Interviewer: The target is the ribonuclease P protein component from Thermacetogenium phaeum.

Target sequence: MLRKELRLRKNADFKNVYENGRSVAGRYVSIYYIKRGDQKGTRIGIVAGKKVGGAVTRNRVKRVLREILSHYQDLLCEEHDIVVVARKRLLTAEFHKISADVGNILKGCGLLKGM

Starting minibinder: MSREAKQLIKQAARRIRRLVRRSGGFTSEVQDEIHAAFQEVFAFMGDDEGFIDFFADEMDDVFDEFFDRQDDEQ

Structure prediction before any mutation:
Amino acid sequence: MLRKELRLRKNADFKNVYENGRSVAGRYVSIYYIKRGDQKGTRIGIVAGKKVGGAVTRNRVKRVLREILSHYQDLLCEEHDIVVVARKRLLTAEFHKISADVGNILKGCGLLKGM
Amino acid sequence: MSREAKQLIKQAARRIRRLVRRSGGFTSEVQDEIHAAFQEVFAFMGDDEGFIDFFADEMDDVFDEFFDRQDDEQ
């Protein structure tokens, strides 16, 4: 599971990523990211809007994304804030397709070490 | 979140949708418009937490239209 110290928590930090970072659209998620340049570890926030469903559904979706992101947490380039946003389309997708979508975006953005 | 902030976000999503439609993708120009939209909204709203979820919902429609157009063009 995604380690708690790697989780983006403060509203101001989400605001910074949205306002000043870059965005990439995927079929099942969208990813926003910014390099802080502060020589500290990368942090990850997960967002599921109200169109995804009620509270139970949104929590389930966030858990799925935390599971996927836990496989990448040691591979991520440092010094970034990353926000992963669930799309409504995720609700009907198989786990491996969601995972591939996340991985493809992270790789394409240069957010994975040595890639 | 106020009605005015919601309207600003919806207007921004419409502008972004038109730009994506014309350019055929999420180009650097689209990125600049997303930045401008967030800066405008945040200058108006301050630290209201509701924007995170609401913007995600509005942008989901933009993404759906983009992927539907790609599927139609295949």

Designer: All structures and outcomes here are computed predictions, not measurements.

Interviewer: The first trial is I52M/M59L. Binder I52 packs against target N11, F14, Y18 and V47, while binder M59 grazes target Y32. Does the pair sacrifice binding strength?

Designer: Yes, predicted strength falls, and the binder has no reliable placement. Reshaping two hydrophobic side chains may disturb the fit, but neither can be singled out. The starting design remains the baseline.

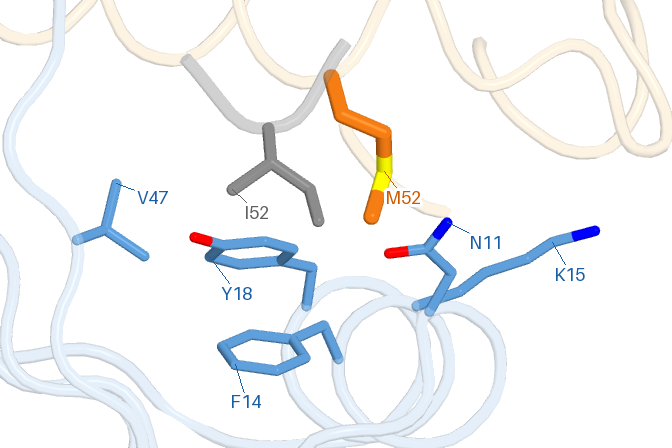
I52M near target N11, F14, Y18 and V47, with the old side chain gray, the new one orange and target residues blue. Throughout, dashed lines are the polar contacts of just the one model drawn; the description keeps to bonds found in a majority of the models.

Interviewer: F38Y/F63S changes two aromatics. Binder F38 rests on target Y18 and E19, and binder F63 on target A25, S30 and R87. How would the interaction change?

Designer: It would likely weaken, and its geometry is uncertain. Serine probably cannot cover the surface a phenyl ring does, though the added hydroxyl at 38 could also matter.

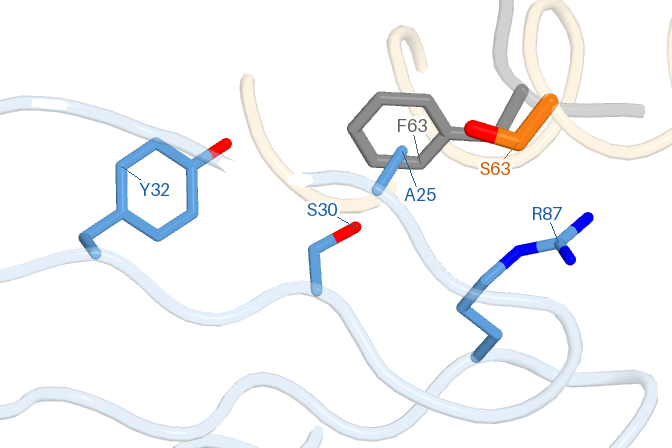
F63S beside target A25, S30, Y32 and R87.

Interviewer: In F51Q/D57Y, the old F51 touches target K15 and Y18. The old D57 lies along target G49 to K51, hydrogen bonding to the K50 and K51 backbone. Where does this variant land?

Designer: Below the baseline in the predictions, with no clear binding arrangement. Aspartate suits backbone NH groups in a lysine-rich stretch, so a bulky, neutral tyrosine may fit poorly. Losing the ring at 51 could contribute too.

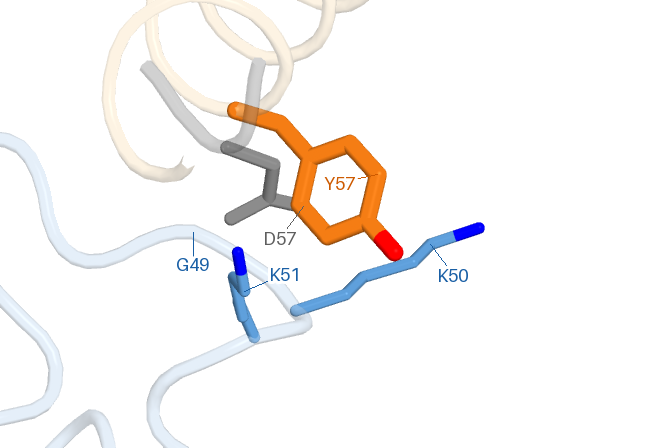
D57Y with target G49, K50 and K51.

Interviewer: Binder H35 touches target N20 and hydrogen bonds to the target G21 backbone, while binder Q39 leans on target E19. Does H35Y/Q39M cost strength?

Designer: Yes, it is predicted to, and the docking is doubtful. Both replacements are more hydrophobic, which may suit the exposed backbone at this target helix's end less well.

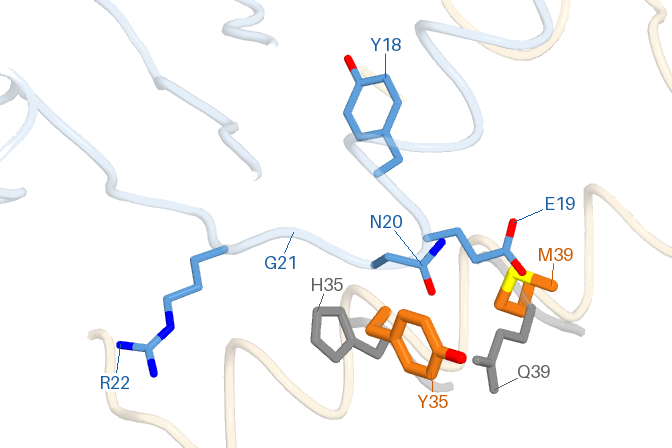
H35Y/Q39M alongside target Y18 through R22.

Interviewer: F26H/G46S alters two binder loops, where F26 contacts target A25 and G46 brushes target K15. What would it do to the interaction?

Designer: Probably little. H26 only skims target S23, and S46 finds no lasting partner. Binder Q31 and F38 gain packing on target R22 and Y32 respectively, while binder F51 and F63 lose some of theirs. Those shifts may cancel. The baseline stays.

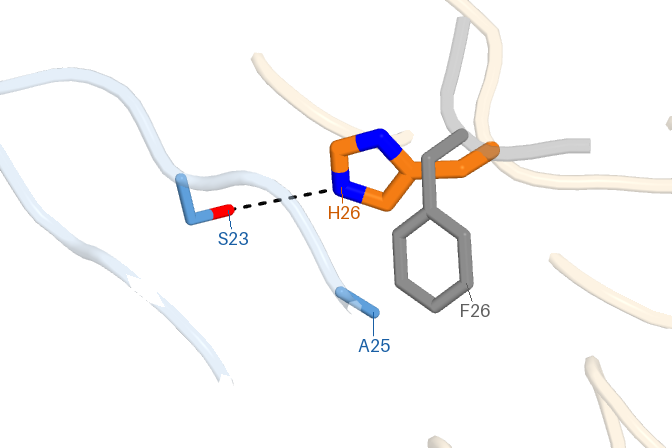
F26H near target S23 and A25.

Interviewer: F38D/Q39K puts charges where binder F38 meets target Y18 and E19, and binder Q39 meets that same glutamate. Where does it land?

Designer: Below the baseline, as modelled, without a dependable placement. I suspect aspartate is a poor substitute for a ring against a tyrosine, especially with a glutamate nearby. The lysine's own effect is unknown.

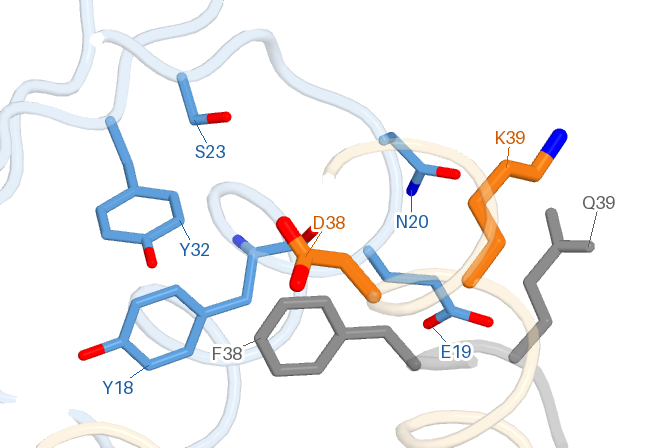
F38D/Q39K with target Y18, E19, N20, S23 and Y32.

Interviewer: H35A/F38Y removes the histidine bonded to the target G21 backbone and adds a hydroxyl to the ring on target Y18. Is strength sacrificed?

Designer: No, predicted strength is about preserved, though the structure is uncertain, and the edits are not kept. This hints that tyrosine is tolerable at 38 and that F63S was the costlier half of the earlier pair.

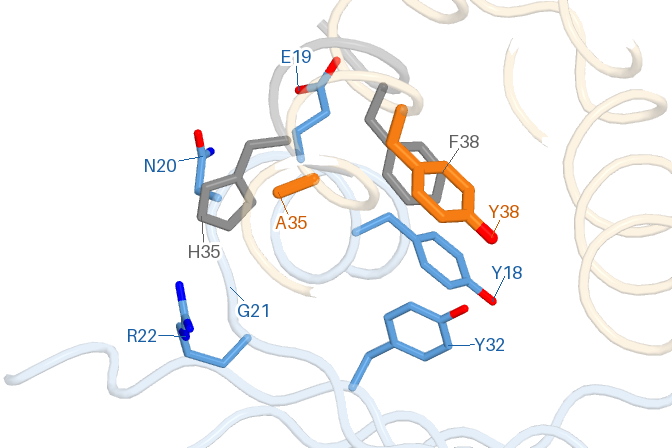
H35A/F38Y beside target Y18 through R22 and Y32.

Interviewer: With G46R/E49A, the old glycine only just reaches target K15, and the old glutamate packs on target N11. How would binding respond?

Designer: It likely wouldn't change. R46 makes no steady contact, and A49 only grazes target N11. These loop side chains seem peripheral, and the baseline stands.

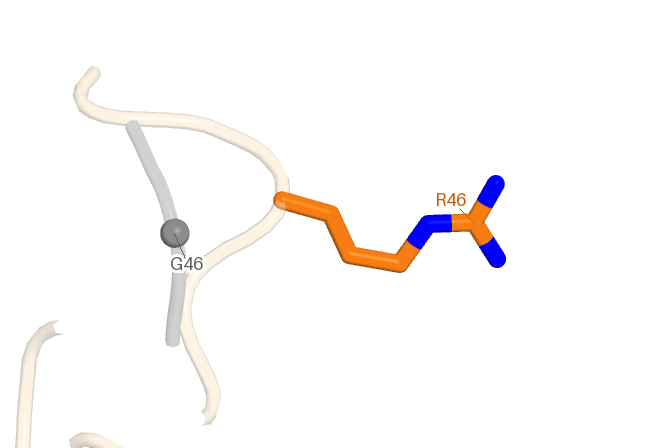
G46R, with no target residue close enough to draw.

Interviewer: Binder F67 covers target A25, G26, R27 and R87, and binder D71 forms a salt bridge with target R27. Where does F67M/D71N fall?

Designer: On par in the predictions, so it isn't adopted. The placement is too unsure to read contacts, but the result suggests that neither this ring nor this charge is indispensable.

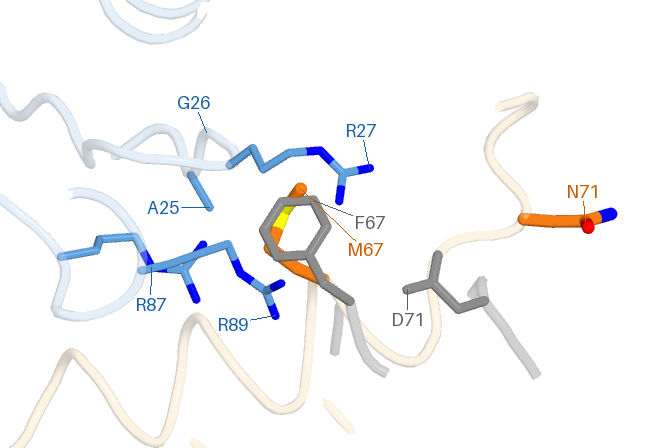
F67M/D71N near target A25, G26, R27, R87 and R89.

Interviewer: D47E/E49D swaps acids in the binder loop, where D47 brushes target K15 and E49 touches target N11. Does that give up strength?

Designer: No, computed strength holds, although the geometry is unresolved. Both charges survive, and side-chain length may matter little here. The baseline is unchanged.

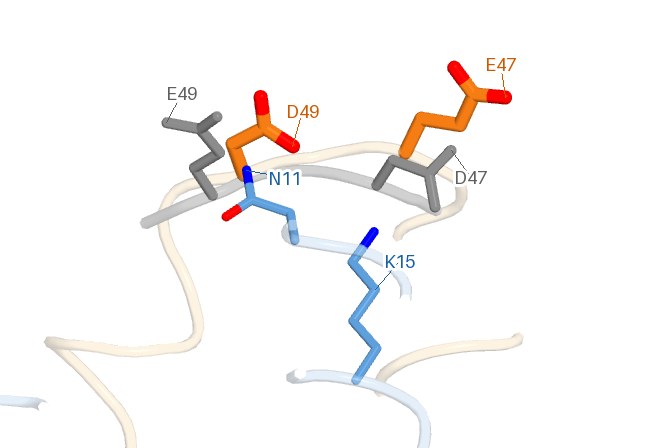
D47E/E49D with target N11 and K15.

Interviewer: F26Y/I52M changes the ring on target A25 and the isoleucine against target N11, F14, Y18 and V47. How would that affect the interaction?

Designer: Hardly at all, by prediction, and again no placement is trustworthy. We keep the baseline. Since I52M appears here without a clear penalty, the first trial's loss may reflect M59L or that particular combination.

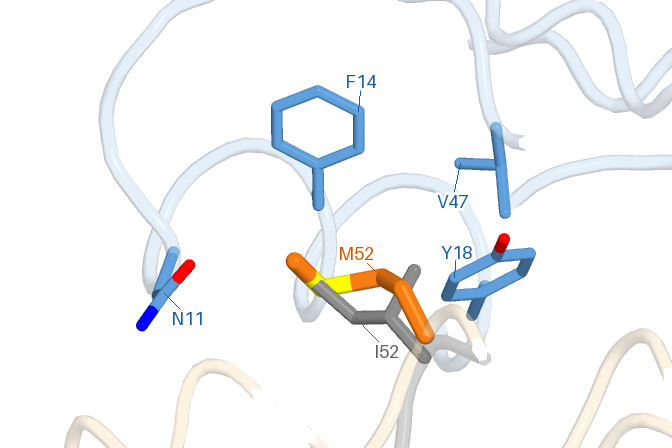
I52M against target N11, F14, Y18 and V47.

Interviewer: S28E/I52L changes that same isoleucine, along with a binder serine that has no steady partner. Where does it land?

Designer: Above the baseline in predicted binding, so both edits carry forward. E28 forms a salt bridge with target R22, and L52 packs on target F14 and Y18. Binder F38 also gains target Y32, while binder F51 loses target K15. The new charge pair is a plausible cause, but leucine's share cannot be separated.

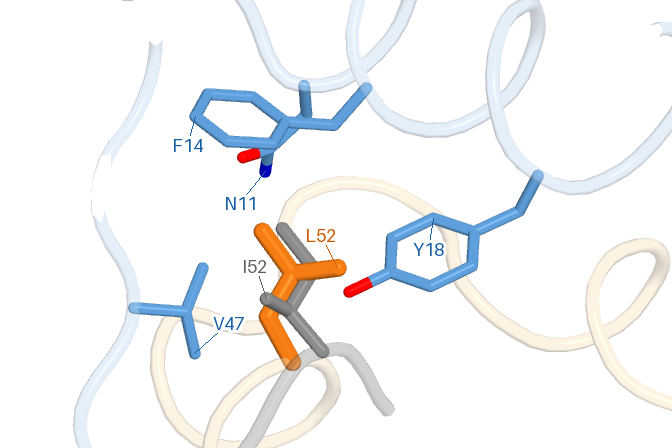
I52L against target N11, F14, Y18 and V47.

Interviewer: On that baseline, D57Q/F67Q replaces the aspartate bonded to the target K50 and K51 backbone and the ring over target A25 to R27 and R87. Does it sacrifice strength?

Designer: Yes, modelled strength drops, and the binder's position becomes unclear. Both trials replacing D57 fare worse, which suggests its short, charged side chain matters, though each includes a second edit. Glutamine may also be too polar for 67.

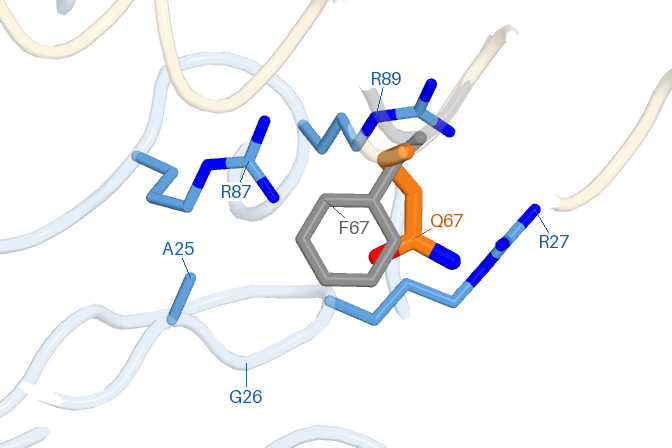
F67Q near target A25, G26, R27, R87 and R89.

Interviewer: Consider H35N/D60N. Binder H35 bonds to the target G21 backbone. Binder D60 makes a salt bridge with target R87 and a hydrogen bond to the target K88 backbone. How would the interaction change?

Designer: It is predicted to strengthen, making this the baseline. N35 hydrogen bonds to the backbone of target Y18, E19 and G21. N60 gives up the salt bridge but still packs on target R87, and now bonds to the target A86 backbone. Binder Q39 gains a bond to the target E19 backbone, and binder E58 pairs with target K51, though binder F63 loses target R87. A small amide can both donate and accept hydrogen bonds, which probably suits exposed backbone at either site.

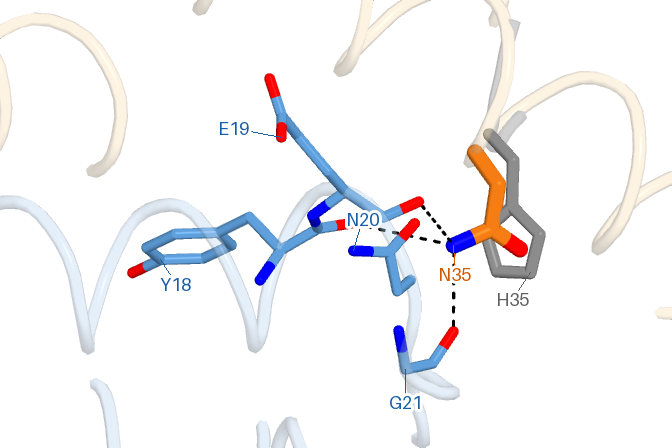
H35N beside target Y18, E19, N20 and G21.

Interviewer: In I34M/F67I, binder I34 barely reaches target S23, and binder F67 currently packs on target R87. Where does the variant stand?

Designer: Far above the baseline in the predictions, and both edits are kept. Yet M34 still only grazes target S23, and I67 lightly touches target A25 to R27, R87 and R89. Binder N35 gains packing on target N20, and binder M45 on target K15. These modest contacts don't explain so large a gain; the binder may simply sit better overall.

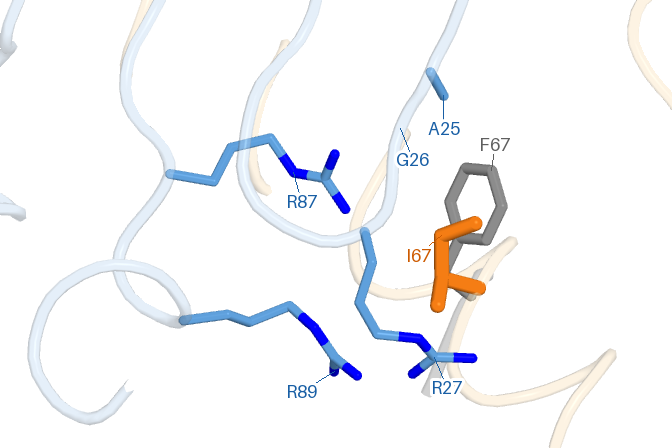
F67I near target A25, G26, R27, R87 and R89.

Interviewer: Binder Q39 now packs on target E19 and hydrogen bonds to its backbone and to target N20. Binder D71 pairs with target R27 and R89. Does Q39R/D71E cost strength?

Designer: No, expected strength is about the same, so the baseline stays. R39 repeats the glutamine's contacts, with no salt bridge to target E19, and E71 keeps only target R27. Binder L52 loses packing on target Y18, and binder D57 on target K50. Similar chemistry at both edited sites may explain the tie.

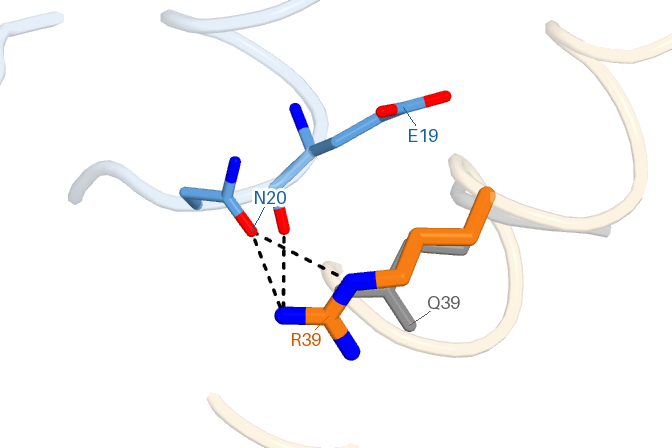
Q39R with target E19 and N20.

Interviewer: N35I/E58L replaces the asparagine bonded to the target Y18, E19 and G21 backbone, and the glutamate paired with target K51. What would happen to the interaction?

Designer: It would weaken greatly, by prediction, leaving no credible placement. Neither new side chain can hydrogen bond or pair charges. Alanine at 35 was tolerated in an earlier background, so isoleucine's branched bulk, the loss of asparagine's richer network or the missing salt bridge could each be responsible.

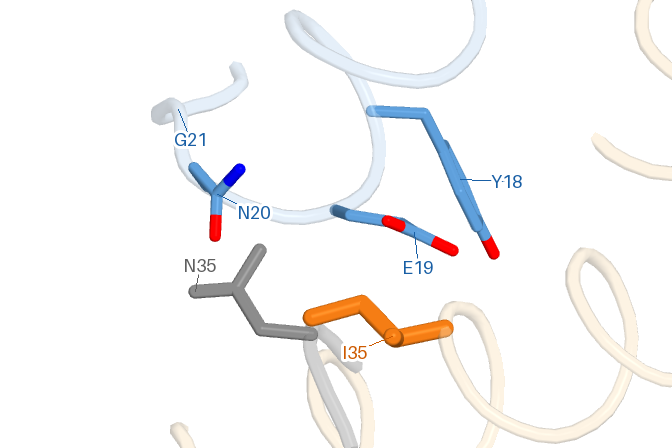
N35I beside target Y18, E19, N20 and G21.

Interviewer: A13R/Q39R combines a change at binder A13, which has no steady target contact, with one at the glutamine bonded to target E19 and N20. Where does it land?

Designer: Above the baseline, as computed, and both edits are kept. R13 stays off the interface, and R39 retains the glutamine's contacts. Binder F66 gains target A25, while binder L52 and D57 again lose packing on target Y18 and K50. Q39R only tied alongside D71E, so the difference may lie in A13R or in keeping D71. The contacts don't settle it.

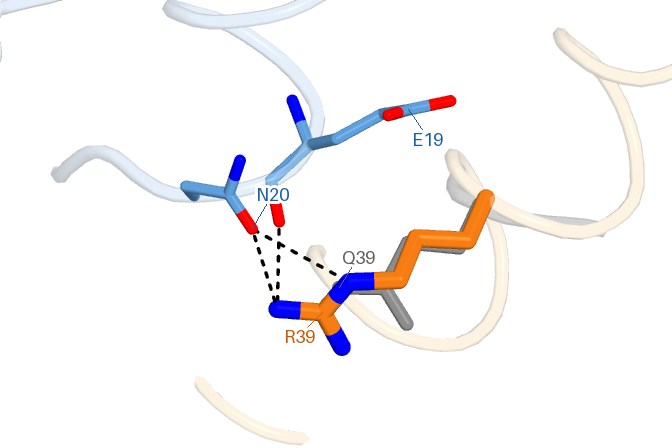
Q39R next to target E19 and N20.

Interviewer: Which design is best overall?

Designer: That one, carrying A13R/S28E/I34M/H35N/Q39R/I52L/D60N/F67I. Its predicted binding is far better than the start's, and its interface is modelled with confidence.

Final sequence: MSREAKQLIKQARRRIRRLVRRSGGFTEEVQDEMNAAFREVFAFMGDDEGFLDFFADEMNDVFDEFIDRQDDEQ

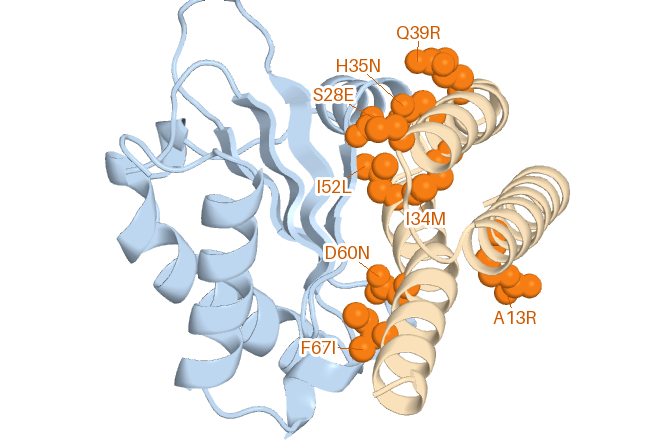
The final complex, with the target pale blue, the binder pale orange and side chains that differ from the start as orange spheres.

Interviewer: What does this target want from a binder?

Designer: The predictions favor a hydrophobic center bordered by acids, with the caution that every trial changes two residues. Binder F38, F42, L52 and F55 cover the target helix around F14, K15 and Y18. Binder F63, F66 and I67 cover the patch around target A25, G26, S30 and Y32.

Acids meet the target's positive charges: binder E28 and D32 pair with target R22, binder E58 and D61 with target K51, and binder D64, D68 and D71 with target R87, R89 and R27 respectively. Exposed target backbone appears to suit short polar side chains, with binder N35 at the helix end, D57 at target K50 and K51, and N60 at target A86.

Binder loop positions 26, 46, 47 and 49 look forgiving, and 39 accepts glutamine or arginine. The predictions argue against small polar or charged replacements for the rings at 38 and 63, bulky hydrophobic residues at 35, and giving up the acids at 57 and 58.